A leucine in a loop of the target, a MIP18 family-like domain-containing protein from Balneolaceae, meets both chains of the antibody Fv examined here. All structures and outcomes below come from computation, so they are plausible predictions that no experiment has checked.

Target: MDSTPIDRRTIVRQLRDVIDPELGVNIVDLGLVYNILIGDDKVVLEYTVTTPGCPMRRYLQQEIEKALESIEEIDNYEAKIVWEPEWNVDMIKDDVEFFAHPPPQQRV

Starting design: VH: QVQLVQSGAEVKKPGASVKVSCKAFGYTFTRDLIHWVRQAPGQGLEWVGWIFPLNGVAKYAQKFQGRVTMTRDTSISTAYMELSRLRSDDTAVYYCARDVMIGKSVNLDVWGQGTMVTVSS VL: DIQMTQSPSSVSASVGDRVTIACRASQDISNRLNWYQQRPGKAPQLLIYAASTLQSGVPSRFSGSGSGTDFTLTINSLQPEDFATYYCQQAWTYQVTFGGGTKLEIK

Predicted complex (target, then binder):
Amino acid sequence: MDSTPIDRRTIVRQLRDVIDPELGVNIVDLGLVYNILIGDDKVVLEYTVTTPGCPMRRYLQQEIEKALESIEEIDNYEAKIVWEPEWNVDMIKDDVEFFAHPPPQQRV
Amino acid sequence: QVQLVQSGAEVKKPGASVKVSCKAFGYTFTRDLIHWVRQAPGQGLEWVGWIFPLNGVAKYAQKFQGRVTMTRDTSISTAYMELSRLRSDDTAVYYCARDVMIGKSVNLDVWGQGTMVTVSS
Amino acid sequence: DIQMTQSPSSVSASVGDRVTIACRASQDISNRLNWYQQRPGKAPQLLIYAASTLQSGVPSRFSGSGSGTDFTLTINSLQPEDFATYYCQQAWTYQVTFGGGTKLEIK
């Protein structure tokens, strides 16, 4: 009945590979990941978008799901968009990991 | 005090290029989008595009794809818009504006004074 | 593209009048609608954001209402400095679009 413990840091590391398609910053450093809820049966990721009309929401959802699926310890997951609190620029991580250097990986 | 100060008026011939600058004061330049909006004489406002100064990613209105380039120099808190292959219907005042990305709406809360670009033969 | 339709294109009014300007979005944009005032020869200024929230320093005679697709700007007691052109702007996406403008002229 014991499950392998899921390391929150492993989830965060994988999510840093997920790039916001509008602003070109990974979703962790952009402050779009609100909660990682690790339960007995599944992991719930609560995340948001930088603007409510983002035309790339389905793409972002799919990239998040691929990141979670890549983690062996996760048998079951839910990634759901949440709207509260509304995202704002103060949520961008200050001490950063934004390197104003290479362009982010871009989706076509 | 938050302020955007633009470069001076330009007169260009058709086929030339123009590069307008927009220098930011009084806020953290890298954290807000800079939009470019133009207004032909007697006409309404037309969105040209935006740049995110943090990483230099820019998006352009479809009408300007292939003719506009937006760049920035973070060391001097300055955004640039370059429009190439100018034609007479590019004659307009070009504004830069700060987008305060507070999560509720795209708010263009501070505008530059505008740069008149005149394209005539 | 989200198209924004303003009406009327111009209004003549007197000081003290109540003026109403309409803006319609081509799709539901919730409350993500801004209003701008542009005086002749000047840059636009943000007046209202989120459909009904007054920007700091904006007089209380200005109000905004609406949600979804239909929005209204109201000036309850027109002052001489209010003669300007007014623009709505959808704030639903970063691909900004403006209404065509409403020119408010003194009668």
């Amino acid at each position: 009945m014991d499950s392998t413990p899921i390391d929150r840091r492993t989830i965060v590391r994988q999510l840093r590979d997920v790039i916001d398609p509008e602003l070109g910053v990974n979703i962790v450093d952009l402050g779009l990941v609100y909660n990682i809820l690790i339960g007995d049966d599944k992991v719930v990721l609560e995340y948001t978008v930088t603007t409510p009309g983002c035309p790339m929401r389905r793409y972002l959802q799919q990239e998040i799901e691929k990141a979670l699926e890549s983690i062996e310890e996760i048998d079951n997951y839910e990634a759901k968009i949440v709207w509260e609190p509304e995202w704002n620029v103060d949520m961008i991580k200050d001490d950063v990991e934004f390197f104003a250097h290479p362009p982010p990986q871009q989706r076509v | 005090q938050v302020q955007l100060v633009q470069s001076g008026a330009e007169v260009k011939k058709p086929g030339a290029s123009v590069k307008v600058s927009c220098k930011a004061f009084g806020y953290t330049f890298t954290r807000d989008l800079i939009h470019w909006v133009r207004q032909a004489p007697g006409q309404g406002l037309e969105w040209v595009g935006w740049i995110f100064p943090l990483n230099g990613v820019a998006k352009y209105a479809q009408k300007f794809q292939g003719r506009v380039t937006m760049t920035r120099d973070t060391s001097i808190s300055t955004a640039y818009m370059e429009l190439s292959r100018l034609r007479s219907d590019d004659t307009a005042v070009y504004y830069c504006a700060r987008d305060v990305m507070i999560g509720k709406s795209v708010n263009l809360d501070v505008w530059g004074q505008g740069t008149m670009v005149t394209v005539s033969s | 593209d989200i198209q924004m339709t303003q009406s009327p294109s111009s209004v003549s009014a007197s000081v003290g009048d109540r003026v109403t300007i309409a803006c319609r979005a081509s799709q539901d944009i919730s409350n993500r609608l801004n209003w701008y005032q542009q005086r002749p020869g000047k840059a636009p200024q943000l007046l209202i954001y989120a459909a009904s929230t007054l920007q700091s320093g904006v007089p209380s005679r200005f109000s905004g209402s609406g949600s979804g697709t239909d929005f209204t700007l109201t000036i309850n007691s027109l002052q001489p400095e209010d003669f300007a052109t007014y623009y709505c702007q959808q704030a639903w996406t970063y691909q900004v679009t403006f209404g065509g403008g409403t020119k408010l002229e003194i009668k």

Numbering runs sequentially along each chain, without an antibody scheme. The leucine is target L23, surrounded at the start by heavy L33, W50 and F52 and light Y94. Each mutant is made from the best design so far and compared with it.

What happens when heavy G103S adds a small side chain to CDR-H3?

Result: The calculation is essentially indifferent, and glycine stays. Both residues only graze target E86 and W87, and the serine hydroxyl finds no steady partner.

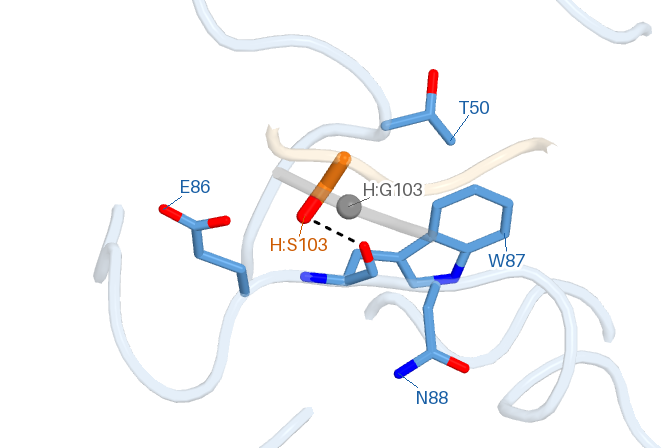
Heavy G103S, with the old side chain in gray, the new one in orange, and target T50, E86, W87 and N88 in blue. Each close-up shows one of several predicted models, with close polar atoms joined by dashes; the text counts only contacts that most of the models share.

How does heavy I102S fare, one position earlier in that loop?

Result: It is favored by the calculation and carried forward. Isoleucine brushes target N88, while serine brushes both W87 and N88. These faint contacts do not explain the gain, though a small polar residue may suit a spot where a hydrophobic one has little to rest against.

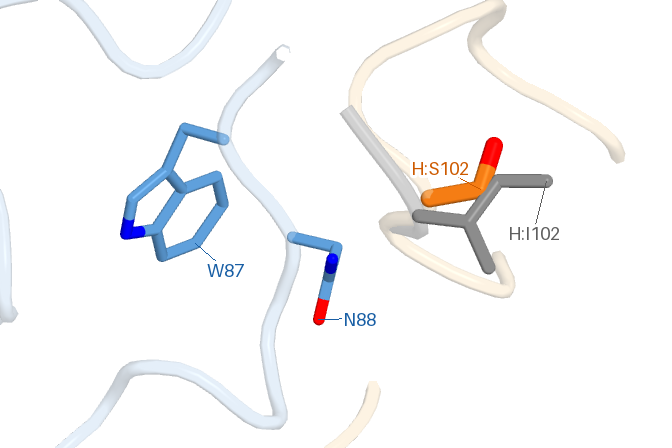
Heavy I102S beside target W87 and N88.

What does light R32E, a charge reversal in CDR-L1, do?

Result: It is strongly disfavored. Arginine lies against target P52 and forms a salt bridge with target E86, whereas the mutant cannot be placed reliably on the target. Glutamate probably repels E86 and may also cover the proline less well.

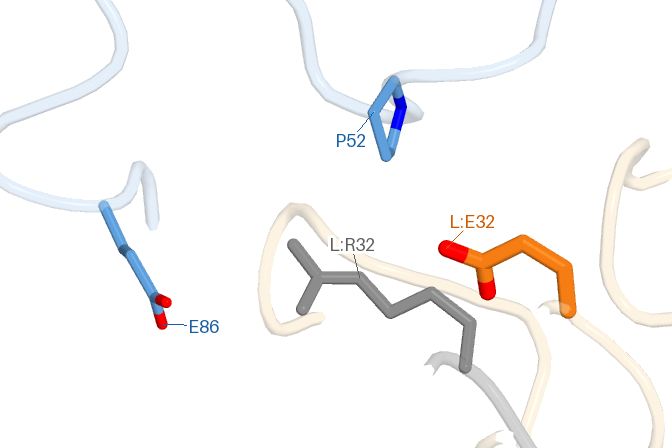
Light R32E with target P52 and E86.

What follows from heavy F52S in CDR-H2?

Result: The calculation disfavors it by a wide margin. Phenylalanine rests on target L23, and with serine the model settles on no dependable complex. A small hydroxyl side chain presumably cannot replace the ring's nonpolar surface.

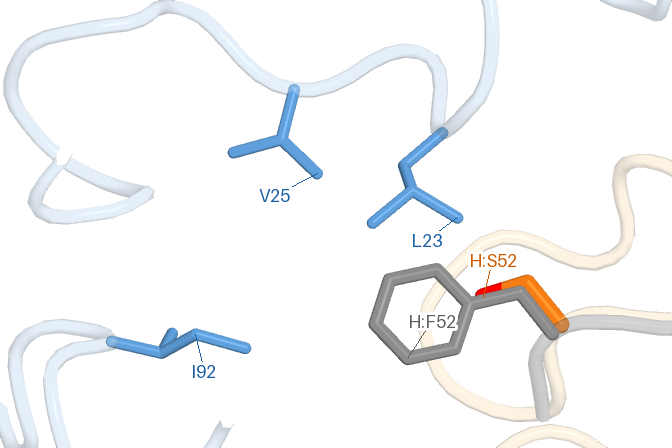
Heavy F52S, overlaid on the earlier design's pose, with target L23, V25 and I92.

How is an aromatic ring received in CDR-L1, with light R32Y?

Result: It comes out about even, so arginine remains. Tyrosine gives up the salt bridge to target E86 but still lies against P52. This suggests that positive charge is dispensable here if another large side chain covers the proline.

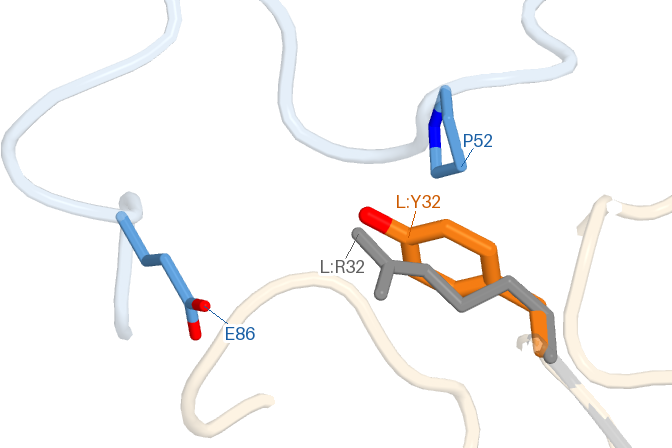
Light R32Y near target P52 and E86.

What is the effect of light Y94A in CDR-L3?

Result: This mutant is heavily disfavored. Tyrosine fits against target E22, T50 and T51 and hydrogen bonds to T50. Alanine has neither the reach nor the hydroxyl, which likely explains why the mutant's position on the target becomes uncertain.

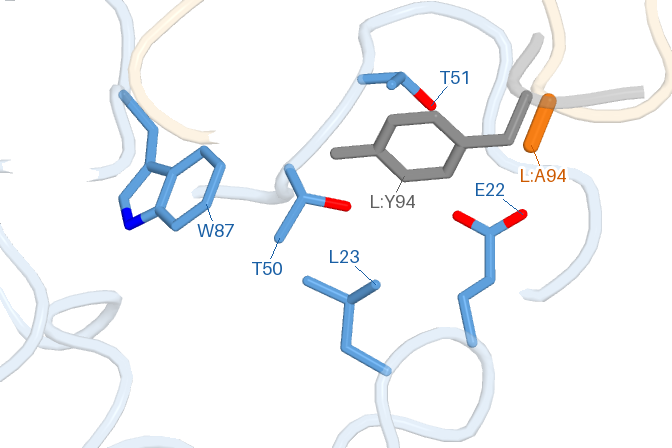
Light Y94A, overlaid on the earlier design's pose, with target E22, L23, T50, T51 and W87.

What if heavy K104H puts histidine into CDR-H3?

Result: It is strongly favored and joins heavy I102S in the best design so far. Lysine made a hydrogen bond to target E86 through its own backbone. Histidine hydrogen bonds to target T48 and the backbone of V49, and nestles among T50, W83, E86 and W87. Its flat ring, able to donate and accept hydrogen bonds, seems well matched to this mix of aromatic and polar groups.

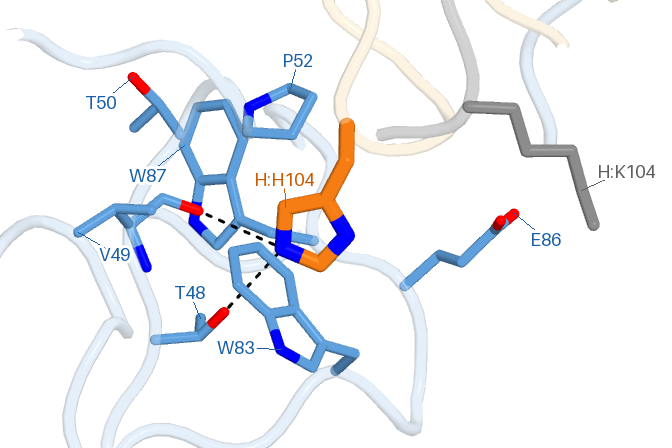
Heavy K104H among target T48, V49, T50, W83, E86 and W87.

How does heavy L33V in CDR-H1 compare?

Result: The calculation disfavors it sharply. Leucine sits against target L23, which valine scarcely reaches. Both are hydrophobic, so the difference appears to lie in length and shape.

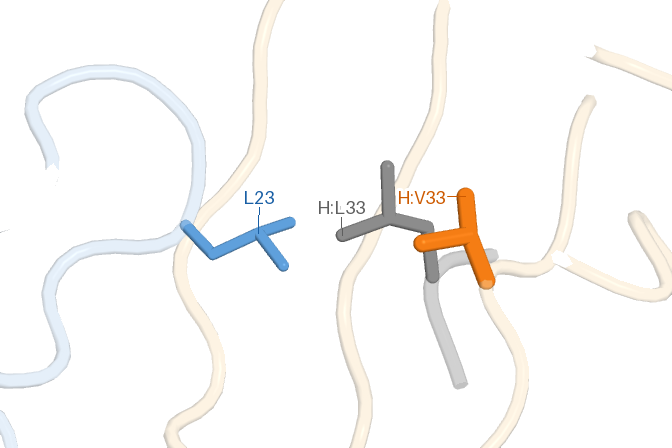
Heavy L33V next to target L23.

What comes of heavy R31N, in the same loop?

Result: It is disfavored. Arginine hydrogen bonds to the backbone of target V89 and I92, lies along both residues, and forms a salt bridge with target D94. Asparagine retains only the packing with V89, probably because it lacks the length and charge for the rest.

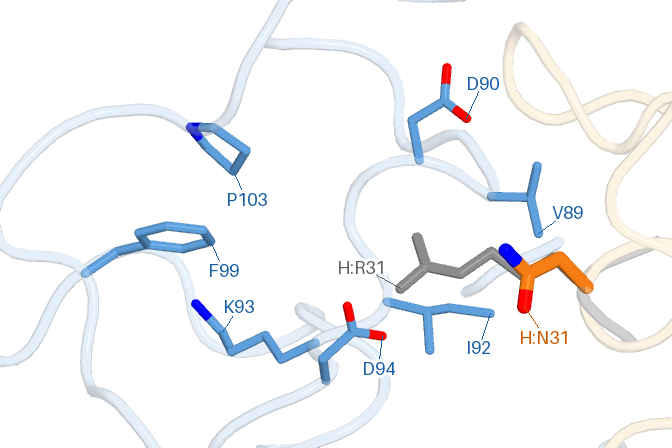
Heavy R31N with target residues including V89, I92, K93 and D94.

And heavy D32S, right next door?

Result: The calculation favors it, and it is kept. Aspartate formed a salt bridge with target R107, while serine merely skims target V89. Elsewhere, heavy M101 gains contact with target L23. Giving up the charge pair may let the heavy loops settle better around that leucine, an indirect benefit.

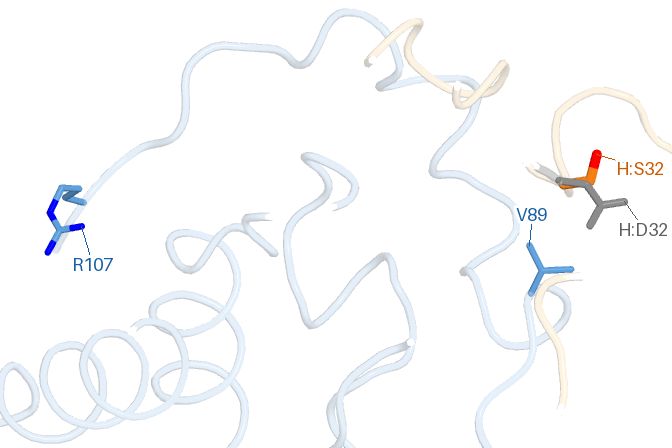
Heavy D32S with target V89 and R107.

What does heavy S105F bring to CDR-H3?

Result: It is strongly disfavored. Serine lightly touches target T50 and P52, but phenylalanine makes no lasting contact with the target. Light R32 loses its salt bridge to target E86, although heavy K59 gains a hydrogen bond to the backbone of target P21. The bulky ring may shift the interface without finding a place in it.

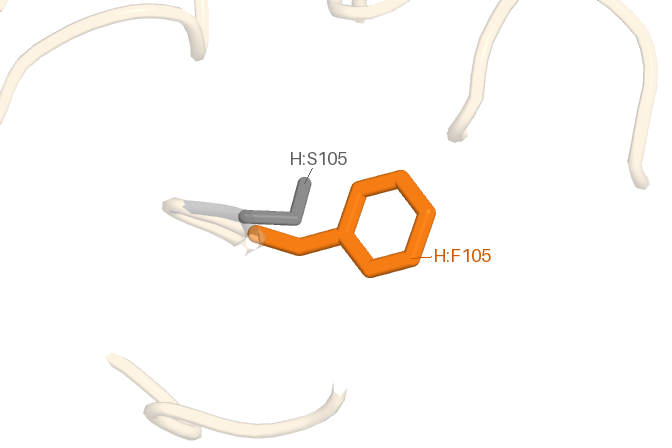
Heavy S105F, with no target residue near enough to be drawn.

Where does light R32S in CDR-L1 stand?

Result: It is disfavored by a large margin. Serine has no salt bridge to target E86 and hardly meets P52. Tyrosine also lacked the bridge yet was tolerated in an earlier background, so the loss of bulk is the likelier cause.

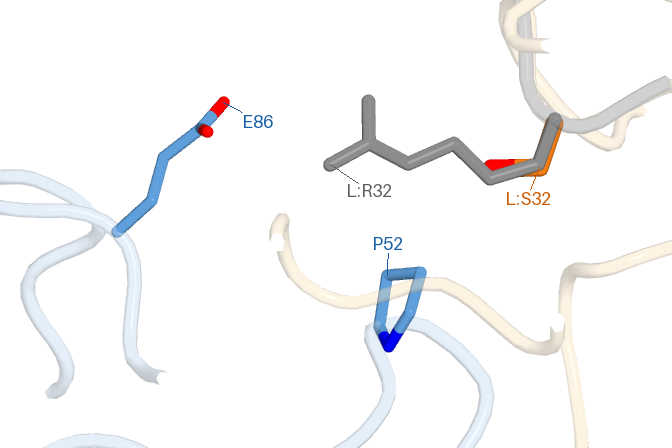
Light R32S beside target P52 and E86.

How does the calculation treat light Q95H in CDR-L3?

Result: It shows no real preference, and glutamine is retained. Glutamine only grazes target E22, and histidine holds no consistent contact, as fits a peripheral position. Light R32 also stops packing against target P52, which hints that this contact can be spared while its salt bridge remains.

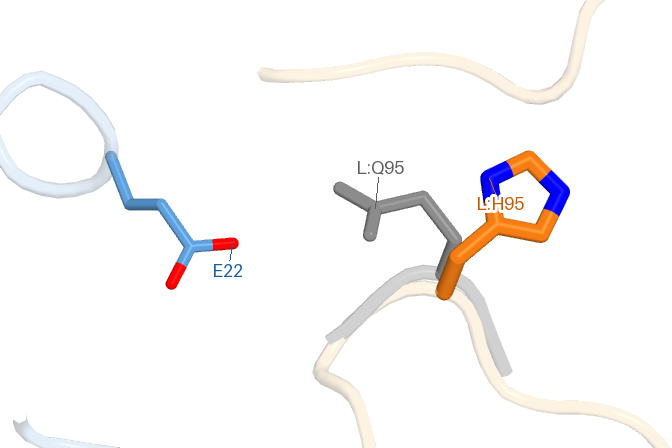
Light Q95H near target E22.

What happens with heavy M101V in CDR-H3?

Result: The mutation is disfavored. Methionine spans target L23, W87 and V89 and shares a backbone hydrogen bond with V89. Valine still meets W87 and V89 but loses L23 and that bond, and the salt bridge from light R32 to target E86 also disappears. A long, flexible side chain seems better able to bridge these target loops.

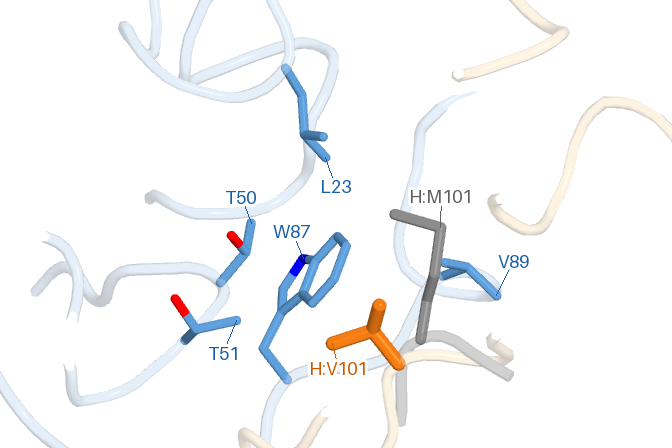
Heavy M101V with target residues including L23, W87 and V89.

What if heavy N55L makes CDR-H2 more hydrophobic?

Result: The calculation disfavors it. Asparagine hydrogen bonds to the backbone of target L23 and G24, whereas leucine leans on V25. Heavy F52 gains contact with target V89 and I92, and heavy K59 bonds to the backbone of target P21. However, heavy R31 loses its bonds to the backbone of target I92 and K93, along with its packing against I92. The new contacts apparently do not repay those lost.

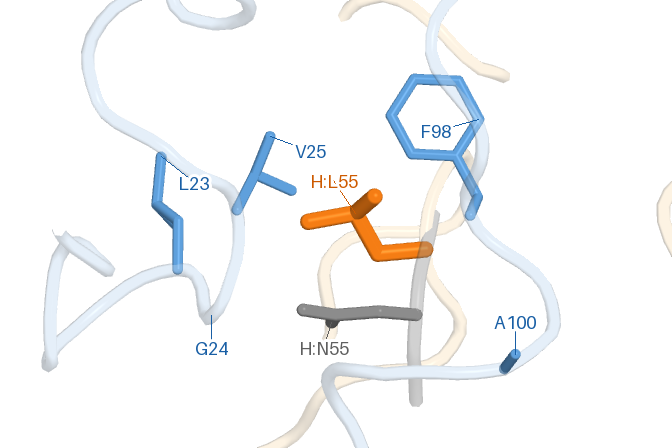
Heavy N55L with target L23, G24, V25, F98 and A100.

How does an amide fare in CDR-H2, with heavy F52N?

Result: It is heavily disfavored. Asparagine trades the ring's packing against target L23 for a hydrogen bond to that residue's backbone, and heavy R31 no longer rests on target V89. Together with the serine mutant, this suggests that the position needs nonpolar bulk more than a hydrogen bond.

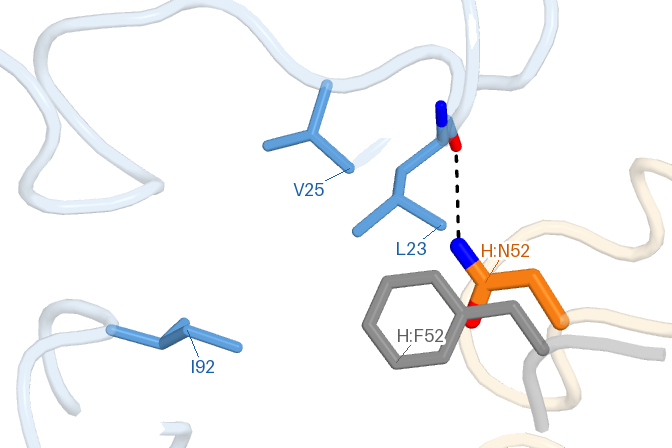
Heavy F52N near target L23, V25 and I92.

The best design overall carries heavy D32S+I102S+K104H with an unchanged light chain. The calculation strongly favors it over the start and predicts its interface with confidence.

Final design: VH: QVQLVQSGAEVKKPGASVKVSCKAFGYTFTRSLIHWVRQAPGQGLEWVGWIFPLNGVAKYAQKFQGRVTMTRDTSISTAYMELSRLRSDDTAVYYCARDVMSGHSVNLDVWGQGTMVTVSS VL: DIQMTQSPSSVSASVGDRVTIACRASQDISNRLNWYQQRPGKAPQLLIYAASTLQSGVPSRFSGSGSGTDFTLTINSLQPEDFATYYCQQAWTYQVTFGGGTKLEIK

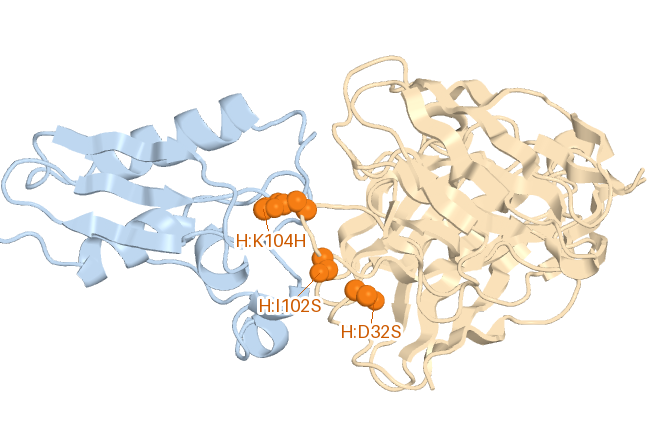
The whole final complex, with the target in pale blue, the binder in pale orange, and the side chains changed by heavy D32S+I102S+K104H as orange spheres.

What does this target want from a binder?

The predictions favor a hydrophobic enclosure for target L23, built from heavy L33, W50, F52 and M101 and light Y94, which also hydrogen bonds to target T50. They favor histidine at heavy 104, where one ring combines hydrogen bonding with packing against target W83 and W87. Polar side chains are preferred where they reach target backbone: heavy N55 at L23 and G24, and heavy R31 at V89, I92 and K93, with a salt bridge to D94. Beside target P52, which light W92 also covers, light 32 does best with a large residue, either arginine or tyrosine. Small serines suit heavy 32, 102 and 105.

The predictions argue against shortening the side chains around target L23 or making them polar, and against asparagine at heavy 31 or leucine at heavy 55. They also disfavor an acidic or very small residue at light 32 and a bulky ring at heavy 105.